# Editing a nanobody against a RelE/ParE family toxin

The target was a bacterial type II toxin-antitoxin system RelE/ParE family toxin: MPDQRKRLPAVFFRAATGREPVREWLRELEKEDRRVIGVDIKTVEFGWPVGMPVCKSVGKGIWEVRSNLARNRIARVLFCIYDGYMVLLHGLIKKSGKLPKVDLDLARERKSQVEEG

Starting nanobody, numbered sequentially along its chain: QVQLVETGGGLVQPGGSLRLSCTASGFTFEDYYLNWVRQAPGKGLEWLSGIRSKNGQIYYVDSVKGRFTISRDNAKNTLYLQMNSLQPDDTAVYFCARIGDWDDDRDDVHIYWGQGTQVTVSS

Predicted starting complex, target first:
Amino acid sequence: MPDQRKRLPAVFFRAATGREPVREWLRELEKEDRRVIGVDIKTVEFGWPVGMPVCKSVGKGIWEVRSNLARNRIARVLFCIYDGYMVLLHGLIKKSGKLPKVDLDLARERKSQVEEG
Amino acid sequence: QVQLVETGGGLVQPGGSLRLSCTASGFTFEDYYLNWVRQAPGKGLEWLSGIRSKNGQIYYVDSVKGRFTISRDNAKNTLYLQMNSLQPDDTAVYFCARIGDWDDDRDDVHIYWGQGTQVTVSS
């Protein structure tokens, strides 16, 4: 058995209401989509820092885990790094294209909430 | 019941090559994500490379890009890692890892590990 110390352990962002949007989003996905995304999150947790094709910076201290799903879809899980954790802020699935501004803005808002406590 | 058995490790001089094999049993090989991970003494895990069975996507960590090649043979239930231009910093135990199914209670995936194979790069 290897020593299973994570380089960047993942945690779910928790809103003031107690909701964890990424956890809820994952539970709504198809089983295979969840598994693919979970694998890619684990890859970042154990291997940080990690680059393309799995992970990239999207600016302003926000990073993206990219997962290629069935039917030419891409899952994107936005995260920030705080206090040694990969804080999972927001998830979305698109067939292609640029990260929409609304999704990036939401991730930025949640990042601010993480940093302010 | 899930078994992963790594072979092909050994002692090699700097600049040398090795090919690791991971023979799998107890699951439908082509359905699961398979990875090579290494651990040097006293160090954390380093995820080197992986194959995503559903879409065939391959990744490599920057430290091994261009030197290591991951591949698989579904007919033989075997994952491979071809390692070229080996350097002393590549010395580690190399593990095969299968990512398990989603665990609804933990909201996470499990990892199944092999026993590991030692690779030593030394003069």

All structures and binding outcomes here were predicted by computation, and none was measured.

## Variant 1

The first edits were Asp105→Asn and Asp107→Phe, and the resulting nanobody was predicted to bind about as tightly as the starting design. In CDR3, Asp107 had formed salt bridges with target Arg23 and Arg27, whereas Phe107 lay against those arginines, Phe12 and Leu26. Added packing may have offset the lost charge pairing. Position 105 had no steady partner, and the start remained the working design.

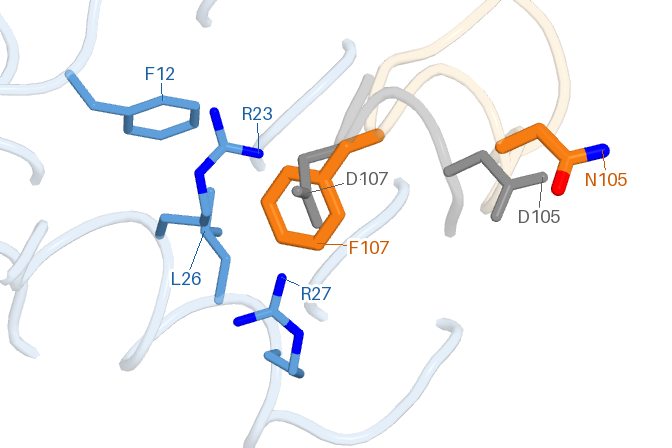
Asp107→Phe and Asp105→Asn, with old side chains in gray, new ones in orange, and target Phe12, Arg23, Leu26 and Arg27 in blue. The close-ups each come from a single predicted structure, whose polar contacts are dashed; only those that persist from model to model count as bonds in the text.

## Variant 2

This variant carried Asn55→Asp, Tyr59→Arg and Ile99→Leu, and its predicted binding was on par with the working design's. In CDR2, Arg59 kept the tyrosine's contacts with target Pro53 and Val54 and added a salt bridge to Asp40. Leu99 in CDR3 still met target Val39, and position 55 stayed free. Elsewhere, binder Tyr33 lost its hydrogen bond to target Glu32. Nothing was kept.

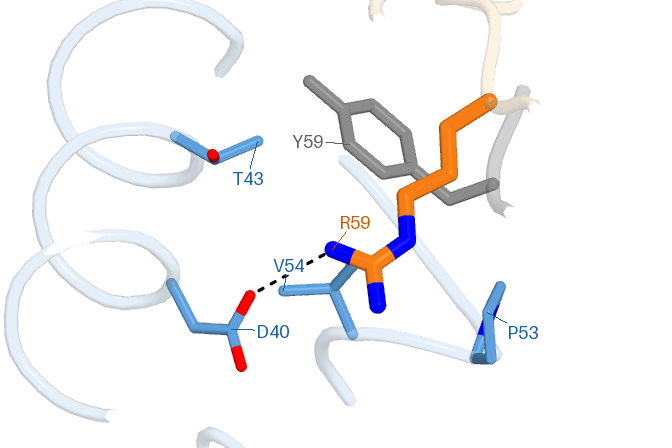
Tyr59→Arg beside target Asp40, Thr43, Pro53 and Val54.

## Variant 3

What Tyr33→Val, Trp102→Arg and Ile111→Tyr did was sharply reduce predicted binding. Tyr33 in CDR1 had contacted target Glu32 and Val36, while in CDR3 Trp102 had rested on target Leu26 and Arg34, and Ile111 on Lys42. The variant could not be placed reliably, so repulsion between the new arginine and target Arg34 was only one possible cause.

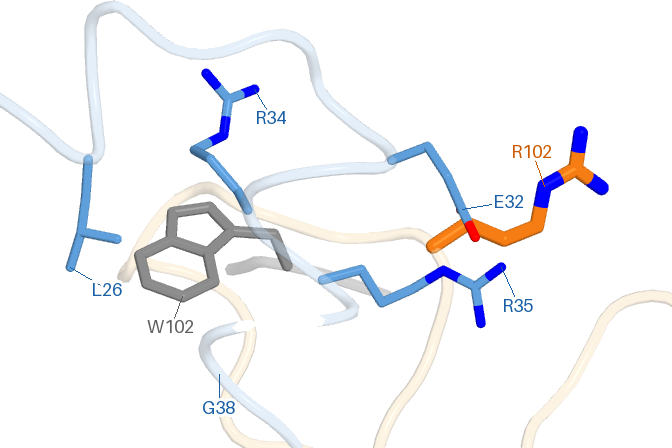
Trp102→Arg, overlaid on the working design's pose, near target Leu26, Arg34 and Arg35.

## Variant 4

Next came Gly100→Glu and Asp107→Tyr, which gave a far looser predicted binder than the working design. Gly100 in CDR3 had only grazed target Arg35, and no dependable arrangement emerged for the variant. Since position 107 had accepted an aromatic ring in variant 1, suspicion fell on losing the glycine, which may have allowed a tight fit or an unusual backbone turn.

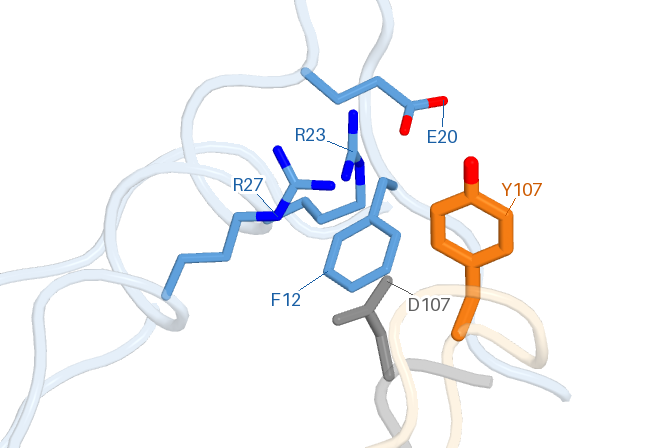
Asp107→Tyr with target Phe12, Glu20, Arg23 and Arg27.

## Variant 5

For the variant with Tyr33→Ala, Arg52→Lys and Arg106→Pro, computed binding was weaker than the working design's. Alanine removed the ring that had met target Val36, lysine retained the charge that had paired with target Asp40, and proline may have constrained CDR3 near target Arg23. The modelled complex was too uncertain to separate these effects.

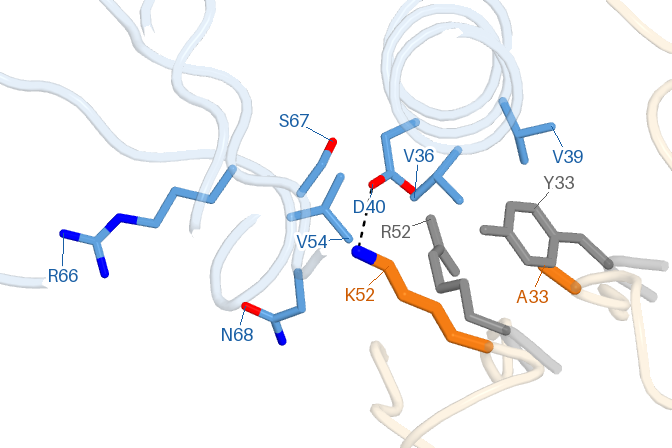
Arg52→Lys and Tyr33→Ala near target Val36, Val39 and Asp40.

## Variant 6

Tyr33→Gln and Asp107→Gly basically left predicted binding as it was, and neither was adopted. Gln33 preserved the hydrogen bond to target Glu32 but gave up Val36. Gly107 lost the salt bridges to target Arg23 and Arg27, while binder Asp108 gained one to target Lys6. Either Asp107's exposed charge pairs were worth little, or other changes compensated.

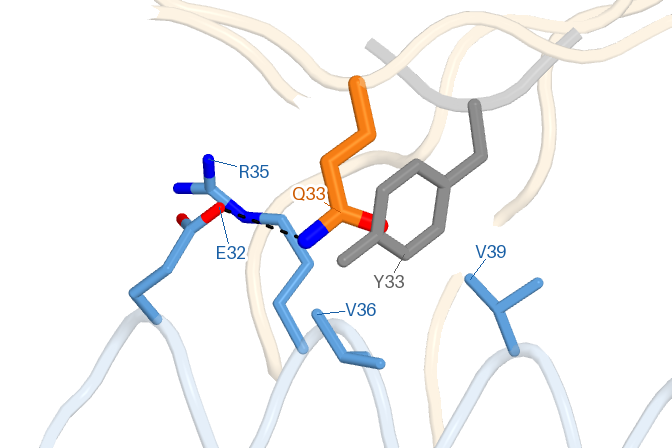
Tyr33→Gln beside target Glu32, Arg35, Val36 and Val39.

## Variant 7

The edits here were Gln57→Met, Tyr59→Ser and Trp102→Tyr, and the result was a looser predicted binder than the working design. Gln57 had only brushed target Asn68, but Tyr59 had covered target Pro53 and Val54, and Trp102 target Leu26 and Arg34. Shrinking both aromatics plausibly cost buried surface, although the new contacts could not be established.

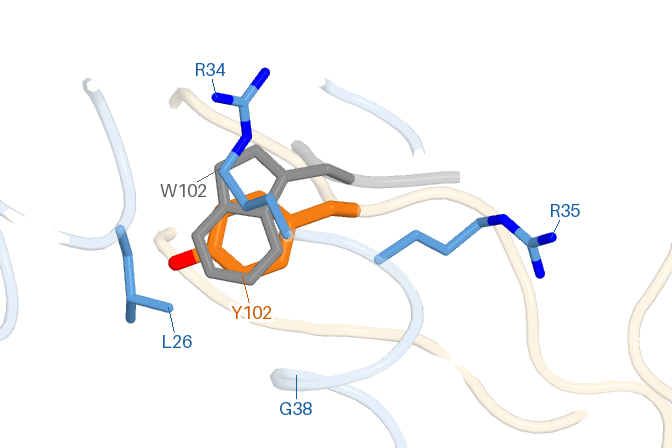
Trp102→Tyr with target Leu26, Arg34, Arg35 and Gly38.

## Variant 8

With Trp102→Gln and Arg106→Asp, modelled binding was far weaker than that of the working design. No trustworthy complex was obtained. Arg106 had scarcely reached target Arg23, so the more obvious loss was the tryptophan's broad face against target Leu26 and Arg34, though the charge reversal could also have disturbed this already acidic loop.

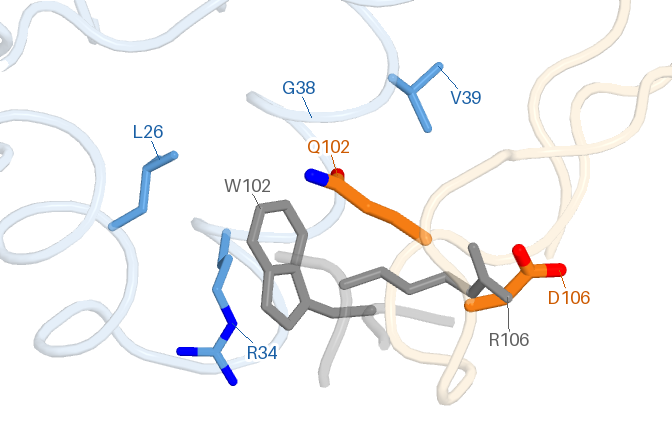
Trp102→Gln and Arg106→Asp with target Leu26, Arg34, Gly38 and Val39.

## Variant 9

The effect of Tyr59→Thr, Trp102→Glu and Ile111→Asp was to cut predicted binding severely. The old side chains had lain against target Pro53 and Val54, Leu26 and Arg34, and Lys42, respectively. Acids might seem good partners for that arginine and lysine, but the variant found no convincing fit, suggesting that charge could not replace nonpolar contact.

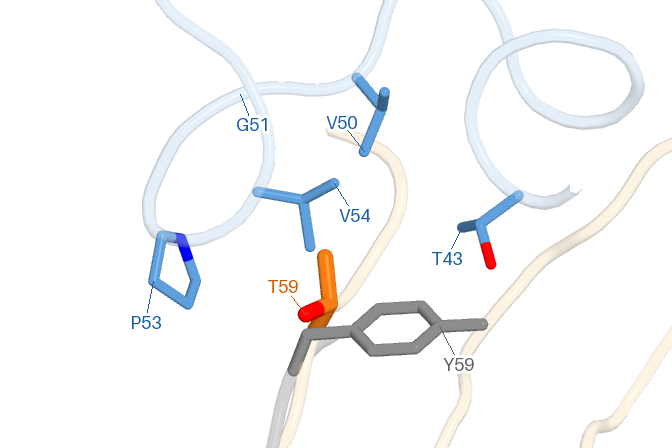
Tyr59→Thr near target Thr43, Val50, Pro53 and Val54.

## Variant 10

Trp102→Glu was then paired with Asp107→Ser, and this nanobody was expected to bind far more loosely than the working design. Its contacts were unresolved. Losing Asp107's salt bridges to target Arg23 and Arg27 had been tolerated in variant 6, which made the tryptophan edit the likelier cause.

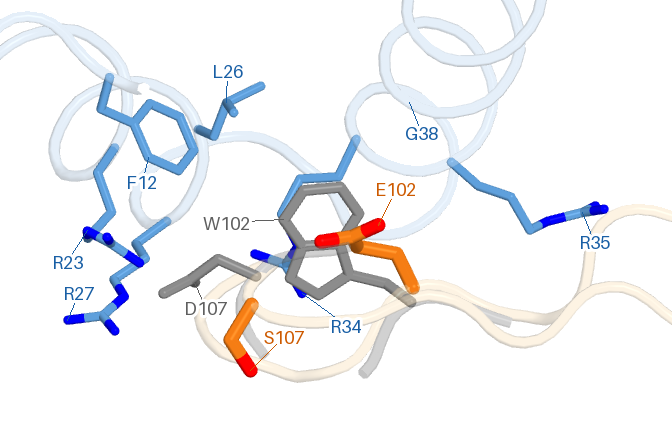
Asp107→Ser and Trp102→Glu, overlaid on the working design's pose, with target Arg23, Leu26, Arg27 and Arg34.

## Variant 11

This variant combined Arg52→Lys, Ile99→Phe and Asp107→Phe, and its predicted binding was stronger than the working design's. All three edits were carried forward.

Lys52 maintained the salt bridge to target Asp40. Phe99 reached target Lys42 as well as Val39, and Phe107 traded salt bridges for packing across target Phe12, Arg23, Leu26 and Arg27. Binder Tyr33 switched its hydrogen bond from target Glu32 to Thr43, and framework Glu46 paired with target Arg7. Aromatic rings suit the long aliphatic stems of lysine and arginine, but Phe107 had brought no gain in variant 1, so the benefit probably involved its companions.

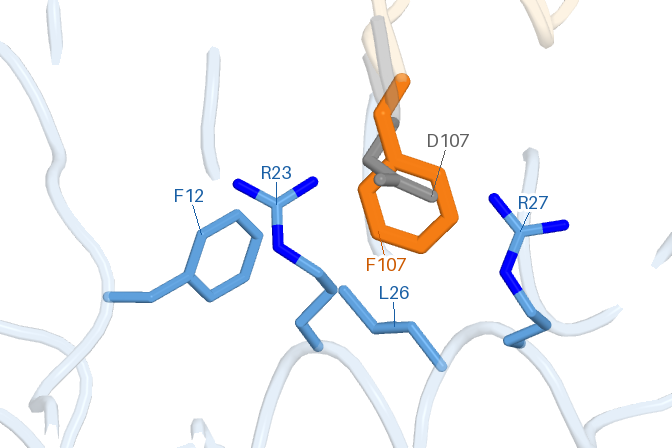
Asp107→Phe among target Phe12, Arg23, Leu26 and Arg27.

## Variant 12

What Gln57→Tyr, Tyr59→Met and Trp102→Leu did was lower computed binding relative to the new working design. Tyr57 gained contact with target Pro53, Met59 retained target Pro53 and Val54, and Leu102 touched target Arg35 as well as Arg34. A backbone hydrogen bond between binder Trp47 and target Phe46 disappeared, but overall the contacts did not explain the decline.

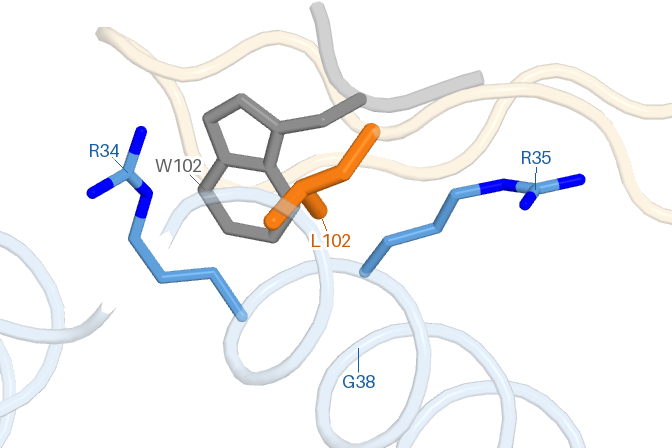
Trp102→Leu beside target Arg34, Arg35 and Gly38.

## Variant 13

Gly100→Ile and Asp108→Lys were evaluated together, giving a much looser predicted binder than the working design. Asp108 had formed a salt bridge with target Lys42 while sitting near the like-charged Glu45. Lysine would ease that repulsion but oppose Lys42, and Ile100 might crowd target Arg35 and Val39. Without a reliable structure, both explanations remained conjecture.

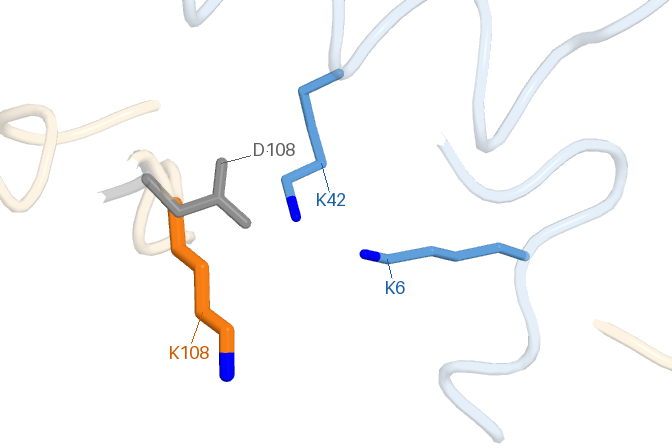
Asp108→Lys with target Lys6 and Lys42.

## Variant 14

For Gly100→Phe, Asp104→Asn and Val109→Tyr, predicted binding was far weaker than the working design's. Val109 had nestled against target Gly38, Val39 and Lys42, whereas positions 100 and 104 made only glancing contact. The variant's placement was uncertain, but bulky rings may have kept CDR3 from settling onto this helix.

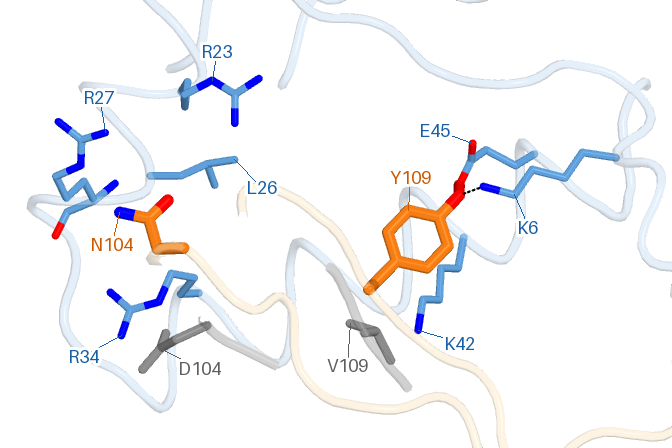
Val109→Tyr and Asp104→Asn with target Arg27, Arg34, Lys42 and Glu45.

## Variant 15

Together, Tyr59→Phe and Asp104→Tyr reduced modelled binding. Phe59 still covered target Pro53 and Val54, and Tyr104 turned a marginal contact with target Arg34 into packing and a hydrogen bond. However, binder Tyr33 lost its hydrogen bond to target Thr43. That loss, or the missing hydroxyl at 59, may have outweighed the new contacts.

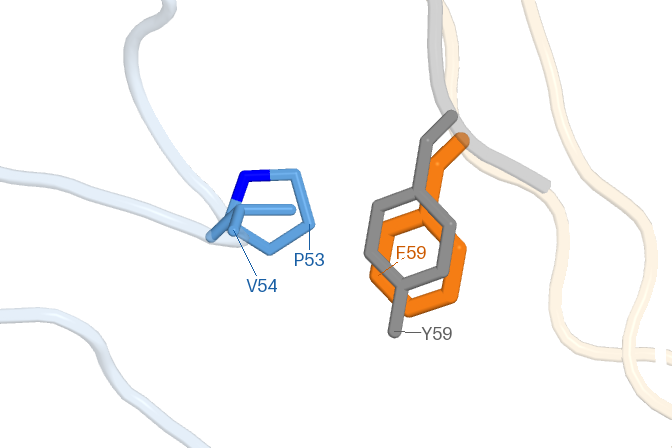
Tyr59→Phe beside target Pro53 and Val54.

## Variant 16

The edits were Tyr33→Gln, Arg106→Thr and His110→Thr, and the resulting nanobody was predicted to bind more tightly than the working design, which it replaced. Gln33, like the tyrosine, touched target Val39 and hydrogen-bonded to Thr43. Positions 106 and 110 had no steady partners before or after, and some framework contacts were lost, so the interface offered no clear explanation. The threonines may have helped shape CDR3.

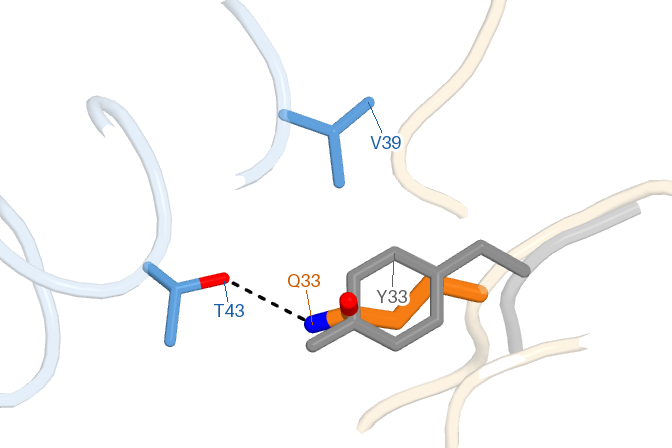
Tyr33→Gln with target Val39 and Thr43.

## Variant 17

This variant carried Phe99→Ile, Trp102→Phe and Asp108→Glu, and its computed binding was far weaker than the working design's. Phe102 added target Gly38 to its contacts with Arg34 and Arg35, and Glu108 paired with target Lys6 as well as Lys42. Ile99, though, kept only target Val39, where the ring had also reached Lys42 and Thr43. Binder Gln33, Glu46 and Trp47 lost contacts too, suggesting poorer seating across the interface.

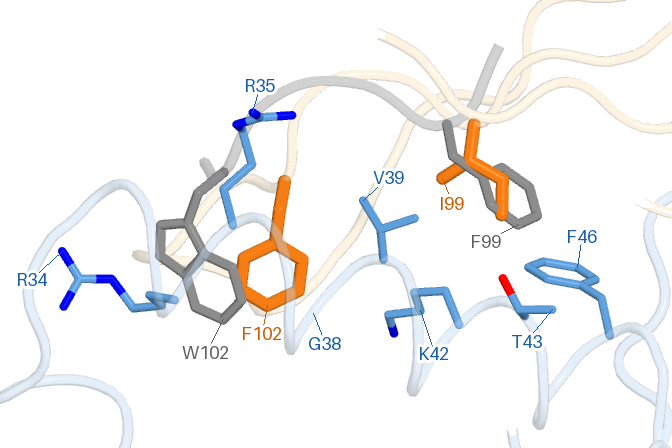
Trp102→Phe and Phe99→Ile along target Arg34, Arg35, Val39, Lys42 and Thr43.

## Variant 18

What Ser53→Gly and Asn55→Gly did was boost predicted binding, and both were kept. Neither CDR2 position had a steady target contact before or after, so the contacts left the gain unexplained. Glycine permits backbone angles that other residues resist, and may have relieved strain in the loop bearing Lys52 and Tyr59.

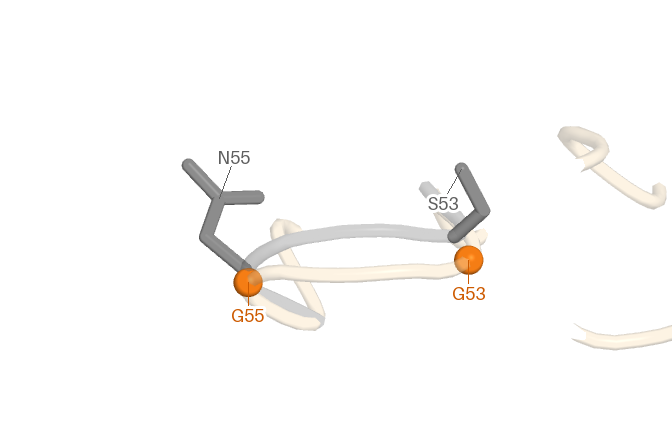
Asn55→Gly and Ser53→Gly, with no target residue near enough to be drawn.

## Variant 19

Gln57→Glu and Phe107→Gly produced a looser predicted binder than the working design, and were not retained. Glu57 stayed on target Pro53 and added a hydrogen bond to Asn68. Gly107 only skimmed target Phe12 and Arg23, leaving Leu26 and Arg27 behind. The lost packing was a plausible cause, although glycine had been tolerated in place of aspartate in variant 6, and Glu57 could have contributed.

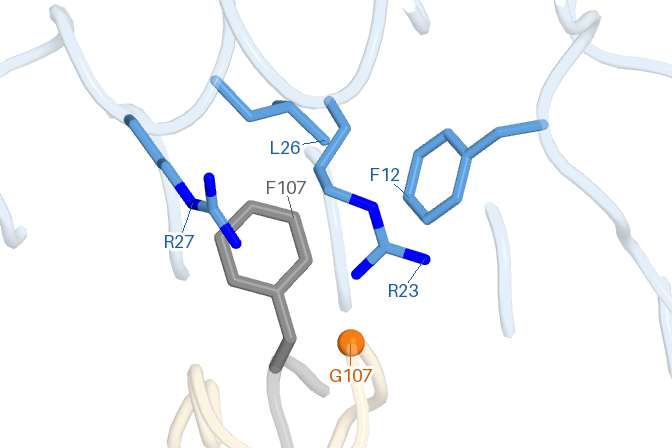
Phe107→Gly with target Phe12, Arg23, Leu26 and Arg27.

## What the predictions favored

The best design was variant 18, predicted to bind far better than the start and with a confidently modelled interface. It carried Tyr33→Gln, Arg52→Lys, Ser53→Gly, Asn55→Gly, Ile99→Phe, Arg106→Thr, Asp107→Phe and His110→Thr.

Final sequence: QVQLVETGGGLVQPGGSLRLSCTASGFTFEDYQLNWVRQAPGKGLEWLSGIKGKGGQIYYVDSVKGRFTISRDNAKNTLYLQMNSLQPDDTAVYFCARFGDWDDDTFDVTIYWGQGTQVTVSS

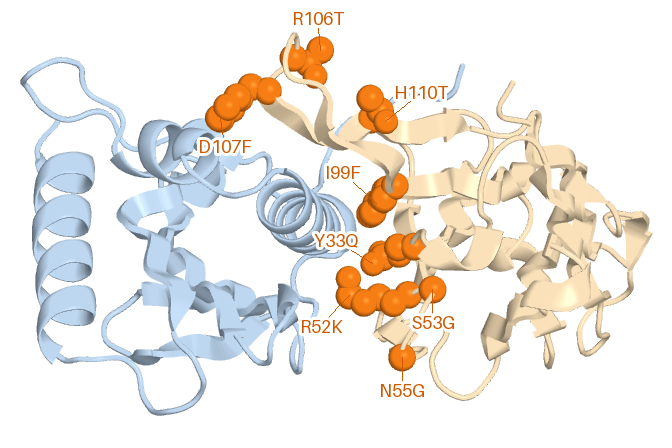
The whole final complex, with the target in pale blue, the binder in pale orange and side chains that differ from the start as orange spheres.

Although the target's helical face was rich in arginine and lysine, the predictions favored covering it with aromatic and aliphatic CDR3 side chains. Phe99 lay on target Val39, Lys42 and Thr43, Trp102 on target Arg34 and Arg35, and Phe107 on the target patch around Phe12 and Leu26. Binder Val109 and Ile111 both met target Lys42. Outside CDR3, Tyr59 covered target Pro53 and Val54, Trp47 met target Phe46, and framework Leu45, Phe95 and Trp113 held the target's N-terminal segment.

The favored polar contacts were specific: a positive side chain at binder position 52 for target Asp40, acids at 108 and 46 for target Lys42 and Arg7, and a hydrogen-bonding group at 33 for target Thr43. Glycines at 53 and 55 helped as a pair without any steady contact.

Because edits always came in groups, preferences at single positions remained inferences. The predictions most consistently argued against replacing Trp102, even with another aromatic, or giving Gly100 a side chain, since every such variant fared worse. With less evidence, they also disfavored reversing the charge at 108, enlarging Val109, or removing the rings at 99 and 107.